# Fitting a minibinder to a bacterial molybdenum cofactor carrier

The starting design is a 68-residue minibinder that rests mainly its strands and loops against a bacterial molybdenum cofactor carrier.

Target sequence: MPNKLKIVSGGQTGVDRAALDAAIACGFLYGGIIPKGRLSEDGKVPLTYKLTECDHPEYPYRTEQNVIHSDATLIFTYLPMNGGTQFTYECCTKHKKPYLISDLKNPHIEKDILEWIQKIKPQVLNLAGPRESKQPGIYKTSKILLEKIFKKL

Starting design: MIIKKYKFKAKDGYNIYVRLVKDGDDIYAQVAIYSADYLDPELVDDEEVIGDFSFEQLEKLLKDLLEE

Here is the predicted structure of the unmutated complex.
């Protein structure tokens, strides 16, 4: 099969982890760049996640690297964006990379994301959004949504 | 609300910035790690933060980063 979609994230809790787990559950290729030391808010990211540890410990560095080394970025959020989610958006504009900002309150979010992915046809899709402590419940919400999307691709 | 800020030097030379945050009744720590003396503690932004840590989690993290 030519051009199978690969799902990447920064390995953090919340949206990042949900993206990895949804990709695994649905049989997609996955990866992503994590900071030197593999630290996340829930400790070291387990070695069972096959991620690439970069040479920098700084969180913004690996966030930018995931944007640069992907074909497009899908951002989950509750508008308005702030913090690391806003920074991801800024990286996308800086590097002129395709992106979609998806408000989790949008009742058409699944359809809009599917149409966007089918239009862009990325080989590597970066997933970004809040960590779990910022938005309790975001991991579960994101994983359910992504599994629905991935099963229709 | 930021209550207090700390800076530590890790065993490998990285800078560890810790800020204590009060959010309603909760007090927790936020941590950022940098490879050099890049940051003044007053300038650490949300995108630089690794996460929200309980004091138990912070203690374990600092022991790991400061021990030989």
């Amino acid at each position: 099969m030519p051009n199978k979609l690969k799902i990447v994230s920064g390995g953090q809790t919340g949206v990042d982890r949900a993206a990895l787990d949804a990709a695994i559950a649905c049989g997609f290729l996955y990866g992503g760049i994590i900071p030197k030391g593999r630290l996340s808010e829930d400790g070291k990211v387990p070695l069972t996640y096959k991620l690439t540890e970069c040479d920098h410990p700084e969180y913004p560095y690996r966030t930018e690297q995931n944007v640069i080394h992907s074909d497009a970025t899908l951002i989950f959020t509750y508008l308005p964006m702030n913090g690391g989610t806003q920074f991801t958006y800024e990286c996308c504009t800086k590097h002129k990379k395709p992106y979609l900002i998806s408000d989790l309150k949008n009742p058409h979010i699944e359809k809009d994301i599917l149409e966007w992915i089918q239009k862009i046809k990325p080989q590597v899709l970066n997933l970004a959004g809040p960590r779990e402590s910022k938005q309790p419940g975001i991991y579960k919400t994101s994983k359910i949504l992504l599994e629905k999307i991935f099963k229709k691709l | 609300m930021i209550i207090k800020k700390y800076k530590f030097k890790a065993k490998d030379g990285y800078n560890i910035y810790v800020r204590l945050v009060k959010d309603g009744d909760d007090i927790y720590a936020q941590v950022a790690i940098y490879s050099a003396d890049y940051l003044d503690p007053e300038l650490v932004d949300d995108e630089e933060v690794i996460g929200d840590f309980s004091f138990e989690q912070l203690e374990k993290l600092l022991k790991d980063l400061l021990e030989e």

On the binder's fourth strand, I50 and D52 form backbone hydrogen bonds to target Q12 and E41, respectively. I50 also nestles against target L39, S40 and Y59, while D52 forms a salt bridge with target R131. Binder I33, Y34 and S35 cover target P57 and E58, and binder D46 pairs with target K134.

All structures and outcomes here come from computer predictions of the interface, with nothing measured. Each trial changes the binder and is compared with the running best.

## Trial 1: I33V, V49I

What does trading two similar side chains do? I33, on the third strand, touches target P57, and loop residue V49 grazes target Y59 and R131.

Result: Predicted binding is about the same, so the starting design stays. V33 keeps target P57 and adds L39, but binder L61 loses its own contact with that leucine, perhaps offsetting the gain.

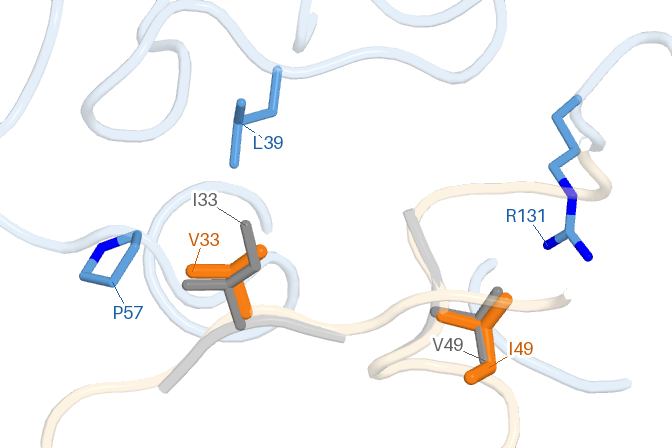
I33V and V49I, with old side chains gray, new ones orange, and target L39, P57 and R131 blue. Only one of the repeated predictions is pictured each time, with dashes for its possible hydrogen bonds; a bond that most other predictions lack is treated as absent in the text.

## Trial 2: Y14R, E47A, I50M

What if three separate contacts change? Y14, on the second strand, lies against target K36 and P57, loop residue E47 meets target F87, and I50 sits among target L39, S40 and Y59.

Result: Predicted affinity falls sharply, and the binder cannot be placed reliably. Flexible methionine may fit less well than branched isoleucine, though either other change could contribute.

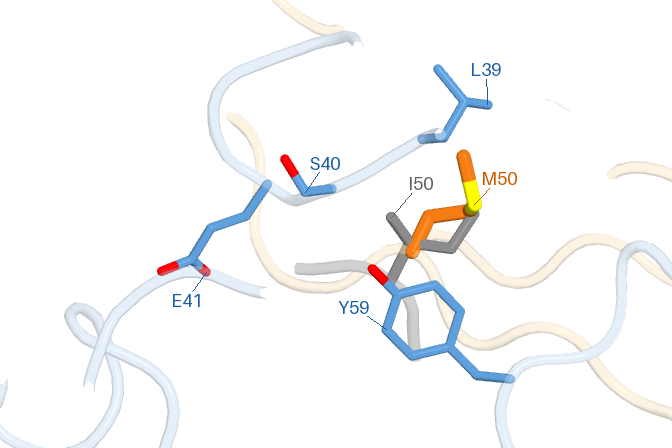
I50M, overlaid on the earlier pose, with target L39, S40, E41 and Y59.

## Trial 3: L43N, D46E

How do a polar swap and a longer acid fare in the loop? L43 has no consistent target contact, while D46 forms a salt bridge with target K134.

Result: The pair is predicted to strengthen binding and joins the running best. E46 reaches both target R131 and K134 and rests on G83, whereas N43 still lacks a steady contact. Glutamate's extra reach is a plausible reason, but it is not tested alone.

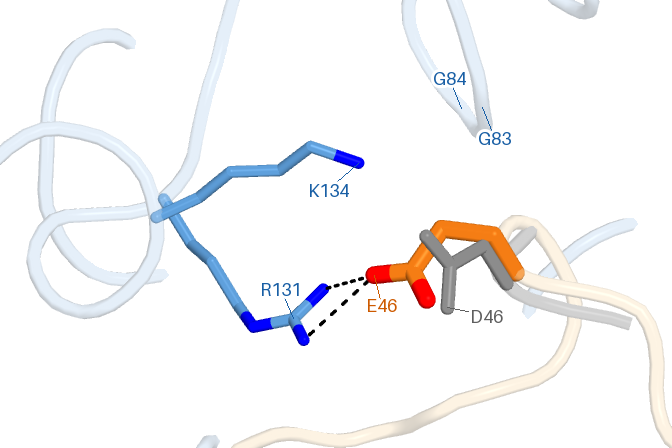
D46E with target G83, G84, R131 and K134.

## Trial 4: Y34F, A36D, V49I

What follows from removing a hydroxyl, adding a charge and enlarging a valine? Third-strand Y34 leans on target E58, loop residue A36 has no steady partner, and V49 skims target Y59 and R131.

Result: This variant ranks worse. F34 only brushes target E58, and binder S35 loses its packing against target P57. The added acid might be unwelcome near target E58, but the cause is not isolated.

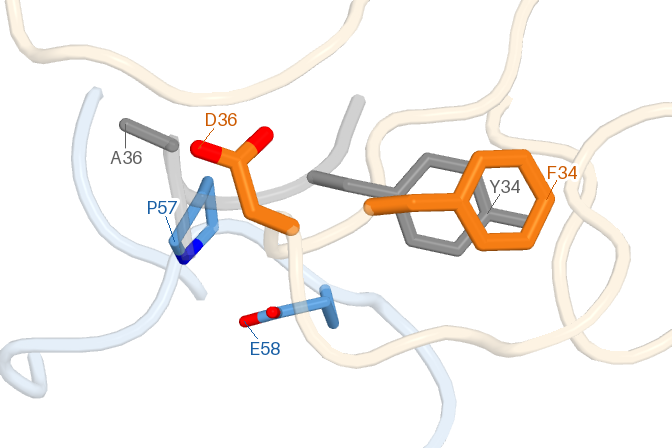
Y34F and A36D with target P57 and E58.

## Trial 5: E47V, E48L, I50Y

How does the target take to two greasy loop residues and a ring? E47 touches target P60 and F87, E48 shares that proline, and I50 contacts target L39, S40 and Y59.

Result: The design is a far poorer predicted binder, with no dependable pose. Tyrosine may be too bulky at position 50, and losing two acids could also matter.

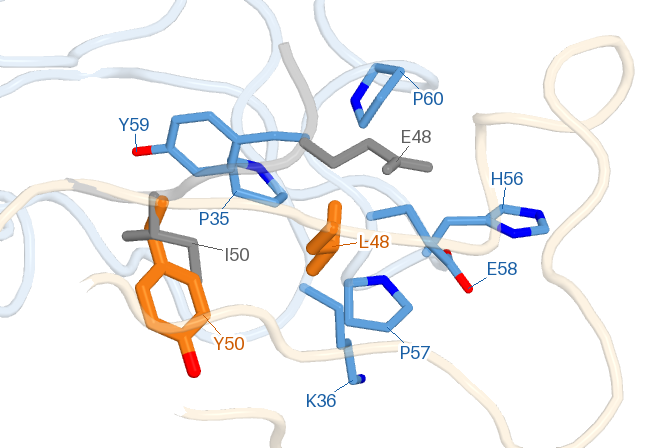
I50Y and E48L, overlaid on the earlier pose, with target P35, K36 and H56 through P60.

## Trial 6: I33Y, Y34H, E48D

What do new rings on the third strand and a shorter loop acid bring? I33, Y34 and E48 touch target P57, E58 and P60, respectively.

Result: These changes are predicted to diminish binding greatly. The binder's placement is uncertain, and one possibility is that Y33 crowds the space beside target P57.

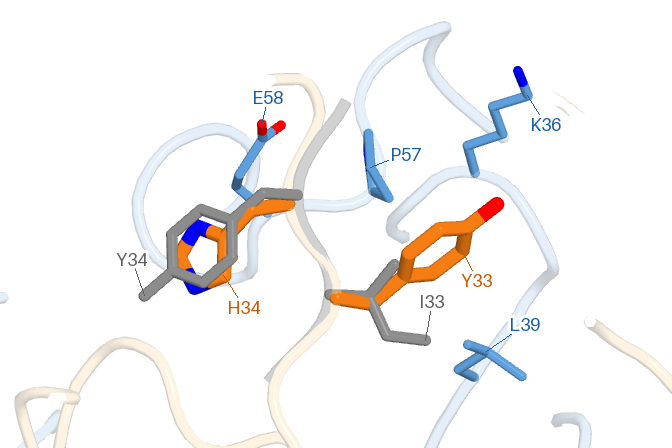
I33Y and Y34H with target K36, L39, P57 and E58.

## Trial 7: G51W, F53D

What happens when the fourth strand gains a tryptophan and an acid? G51 lightly touches target E41 and R131, and F53 lies against that same glutamate.

Result: The variant ranks far worse, and no trustworthy complex emerges. Tryptophan may not fit where glycine sits, and D53 could repel target E41.

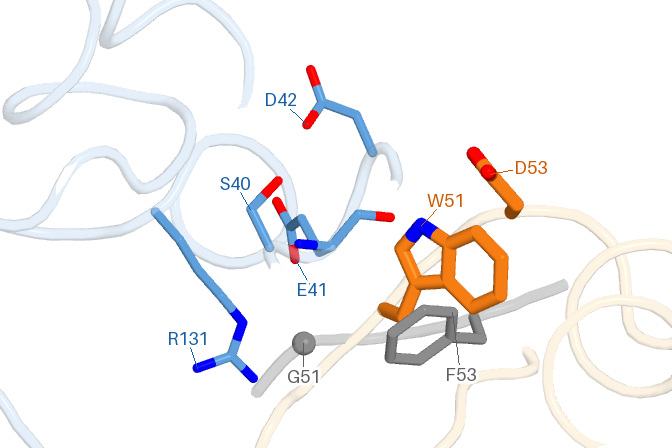
G51W and F53D, overlaid on the earlier pose, with target S40, E41, D42 and R131.

## Trial 8: E46Q, E48A

What does neutralizing two loop acids do? E46 touches target G83 and pairs with R131 and K134, while E48 rests on target P60.

Result: Predicted affinity drops steeply. Q46 makes neither salt bridge, although A48 still touches target P60. Binder Y34, S35 and L61 lose packing contacts, while binder D12 gains a salt bridge to target K36. Glutamine is about the size of glutamate, so the missing charge at 46 is the leading suspect, though E48A may contribute.

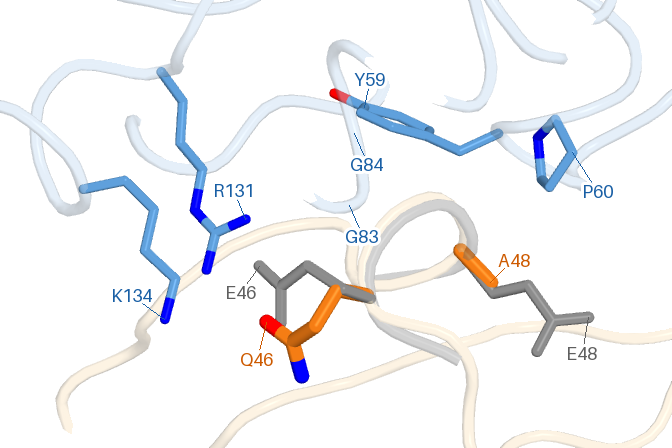
E46Q and E48A with target Y59, P60, G83, G84, R131 and K134.

## Trial 9: E46D, E47D, G51E, Q57M

What if two acids shorten, another appears and the helix gains a methionine? E46 meets target G83, R131 and K134, and E47 meets target P60 and F87. G51 and helix residue Q57 both graze target E41.

Result: The set is predicted to weaken binding severely, leaving the pose unresolved. Shorter acids may lose reach, and E51 would bring bulk and like charge near target E41.

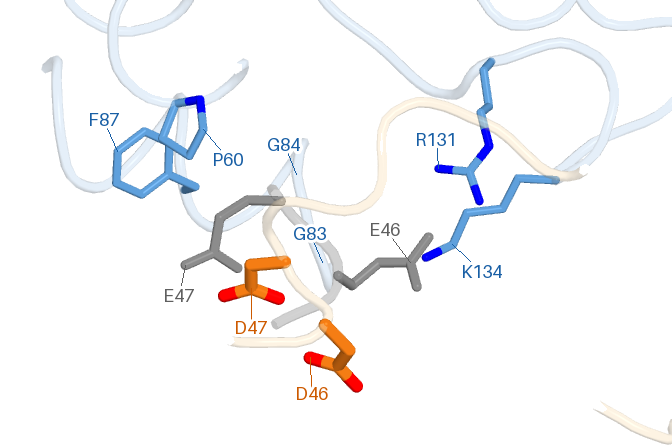
E47D and E46D, overlaid on the earlier pose, with target P60, G83, G84, F87, R131 and K134.

## Trial 10: Y14D, I33V, Y38K, V49I

How does the first trial's pair fare when two tyrosines also become charged residues? Y14 touches target K36 and P57, and I33 shares that proline. Loop residue Y38 lies on target E58, while V49 skims target Y59 and R131.

Result: Predicted affinity rises, and all four changes carry forward. Binder D14 and D12 both form salt bridges with target K36. V33 adds target L39 as binder L61 loses it, and K38 and I49 make only light contacts. Since I33V with V49I makes no clear difference earlier, charge pairing at target K36 is an appealing explanation, though Y38K may help.

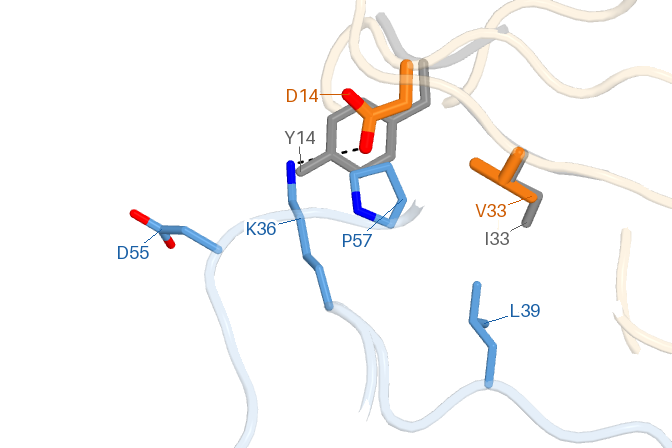
I33V and Y14D with target K36, L39, D55 and P57.

## Trial 11: Y34F, E48D, L66I

What do three conservative changes add up to? Y34 now only brushes target P57 and E58, E48 rests on target P60, and helix residue L66 has no steady target contact.

Result: Together they are predicted to boost binding, giving a new running best. F34 settles against target E58, D48 just grazes target Y59 and P60, and I66 gains no partner. Closer packing at 34 may help, but Y34F also appears in the poorer variant of trial 4, so any benefit may depend on its neighbours.

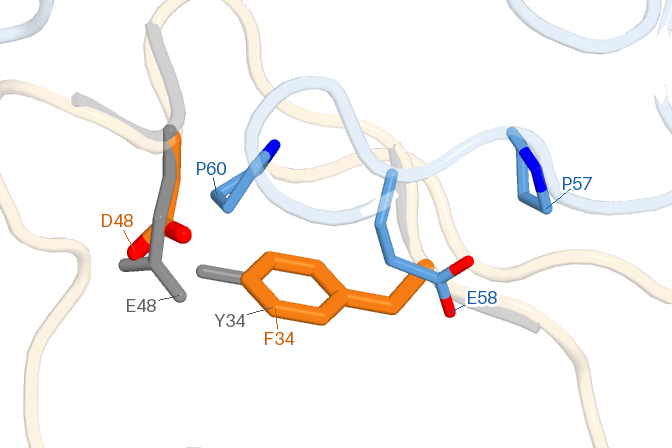
Y34F and E48D with target P57, E58 and P60.

## Trial 12: F34K, E47T, D52W, L61M

What comes of changes spread across strands, loop and helix? F34 touches target E58, and E47 touches target P60 and F87. D52 pairs with target R131 beside S133, while helix residue L61 skims target L39.

Result: This design ranks much worse and has no reliable placement. Tryptophan cannot replace the salt bridge at 52, which is probably part of the cost.

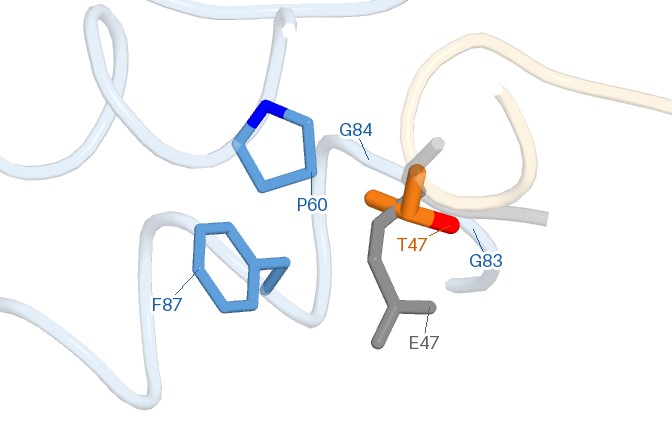
E47T with target P60, G83, G84 and F87.

## Trial 13: Q30M, V33M, D52E, Q57M

What about a longer acid at 52, alongside three methionines? D52 engages target E41, R131 and S133, and V33 touches target L39 and P57. Third-strand Q30 grazes target R131, and binder Q57 grazes target E41.

Result: Binding is predicted to weaken greatly, with the pose in doubt. Keeping the charge at 52 is not enough here. Glutamate may misplace it, or M33 may crowd its site.

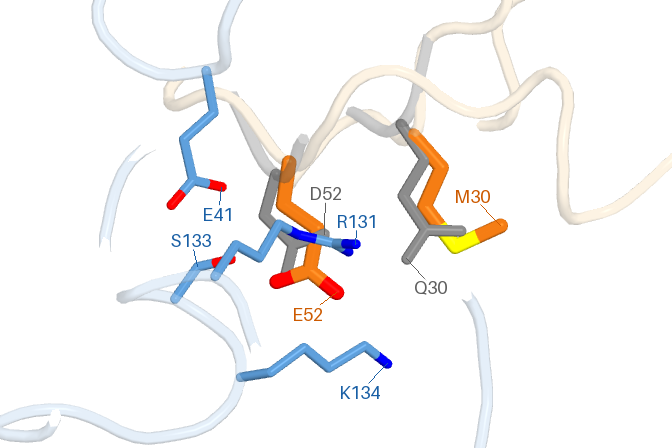
D52E and Q30M, overlaid on the earlier pose, with target E41, R131, S133 and K134.

## Trial 14: F34Q, I49W, I50F, L61W

What does redistributing aromatic rings do? F34 meets target E58, and I50 sits among target L39, S40 and Y59. I49 lightly touches target Y59 and R131, as L61 does target L39.

Result: Predicted affinity plunges, and no convincing complex forms. The large rings may keep the fourth strand too far from the target for its backbone hydrogen bonds.

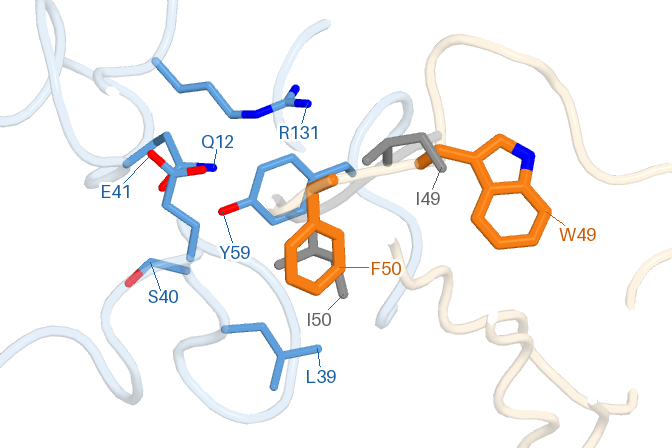
I50F and I49W, overlaid on the earlier pose, with target Q12, L39, S40, E41, Y59 and R131.

## Trial 15: D14N, V33L, I49Q, I50T

How do three neutral polar residues and a leucine fare? D14 pairs with target K36, and V33 touches target L39 and P57. I49 skims target Y59 and R131, while I50 contacts target L39, S40 and Y59.

Result: The variant is a much poorer predicted binder whose position is uncertain. Threonine keeps isoleucine's branching but offers less hydrophobic surface, and N14 cannot form a salt bridge. Either loss could matter.

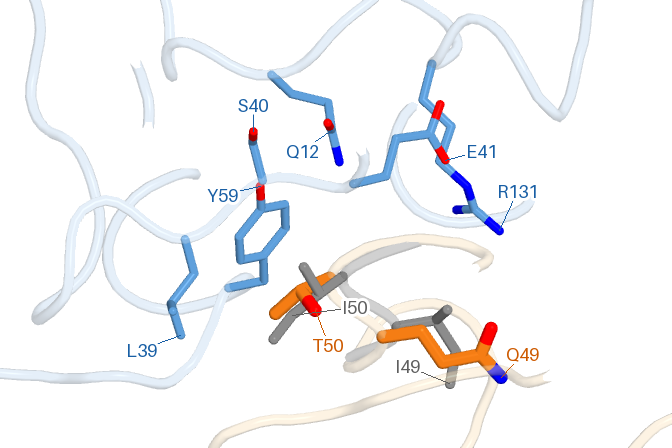
I50T and I49Q, overlaid on the earlier pose, with target Q12, L39, S40, E41, Y59 and R131.

## Trial 16: K38H, D52L

What happens when two charged residues are replaced? K38 now rests on target E58, and D52 engages target E41, R131 and S133.

Result: The pair is predicted to diminish binding sharply, with no dependable pose. Leucine resembles aspartate in shape but cannot answer the charge of target R131, a likely cause even though K38H accompanies it.

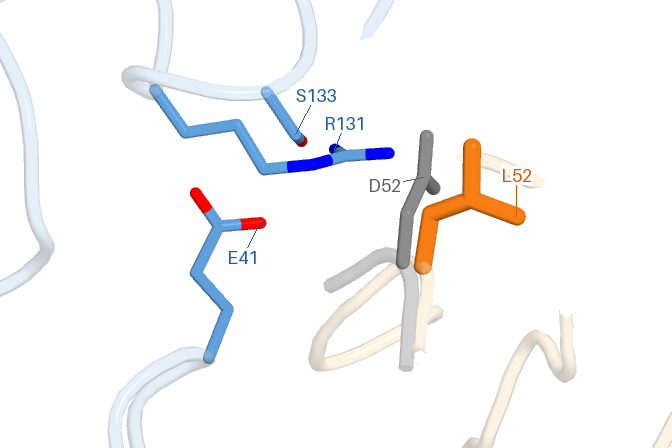
D52L, overlaid on the earlier pose, with target E41, R131 and S133.

## Trial 17: D14E, S35P, E47D, I49V

What do a loop proline and three changes in length bring? S35 touches target P57 and hydrogen-bonds to E58, including through the backbone. D14 pairs with target K36, E47 covers target P60 and F87, and I49 grazes target Y59 and R131.

Result: The design ranks far worse. E14 keeps the salt bridge, but binder P35 makes no hydrogen bonds to target E58, and binder F34 and K38 stop packing there. D47 also loses target P60. Proline has neither a backbone NH nor a hydroxyl, which plausibly loosens the patch around target E58.

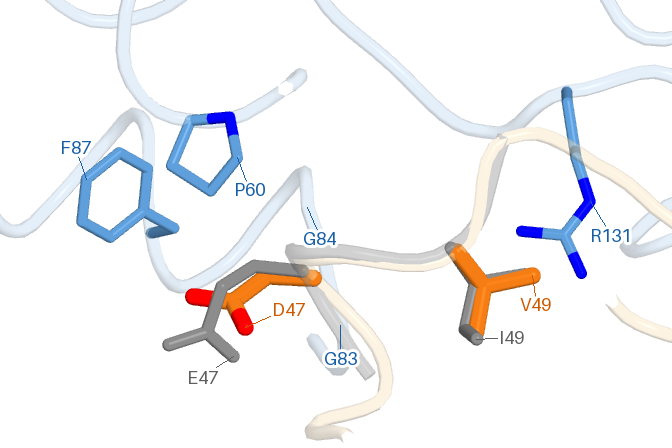
E47D and I49V with target P60, G83, G84, F87 and R131.

## The overall best

The design from trial 11 is the best, and a far better predicted binder than the start. It carries Y14D, I33V, Y34F, Y38K, L43N, D46E, E48D, V49I and L66I, and its interface is modelled with confidence.

Final design: MIIKKYKFKAKDGDNIYVRLVKDGDDIYAQVAVFSADKLDPENVDEEDIIGDFSFEQLEKLLKDLIEE

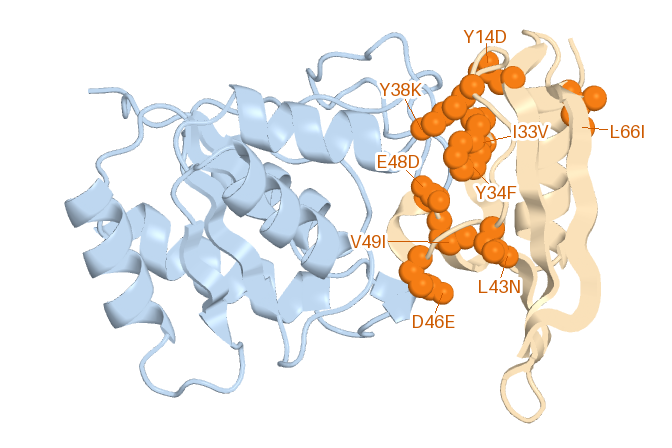
The final complex, with the target pale blue, the binder pale orange and side chains that differ from the start as orange spheres.

## What this target wants

The predictions favor a fourth strand hydrogen-bonded through its backbone to target Q12 and E41, with hydrophobic isoleucine at 50 against target L39, S40 and Y59, and a short acid at 52. Every variant changing binder I50, G51, D52 or F53 ranks far worse, though always alongside other changes.

They also favor acids facing the target's positive charges: D12 and D14 for target K36, D52 for target R131, and the longer E46 for target K134. Binder E47 adds packing against target P60 and F87. Around target P57 and E58, the preferred arrangement is a compact hydrophobic residue at 33, an aromatic ring at 34 and a hydrogen-bonding serine at 35.

The computed outcomes argue against adding bulky rings to the fourth strand, removing the charge at 46 or 52, placing new acids beside target E41, and putting proline at 35.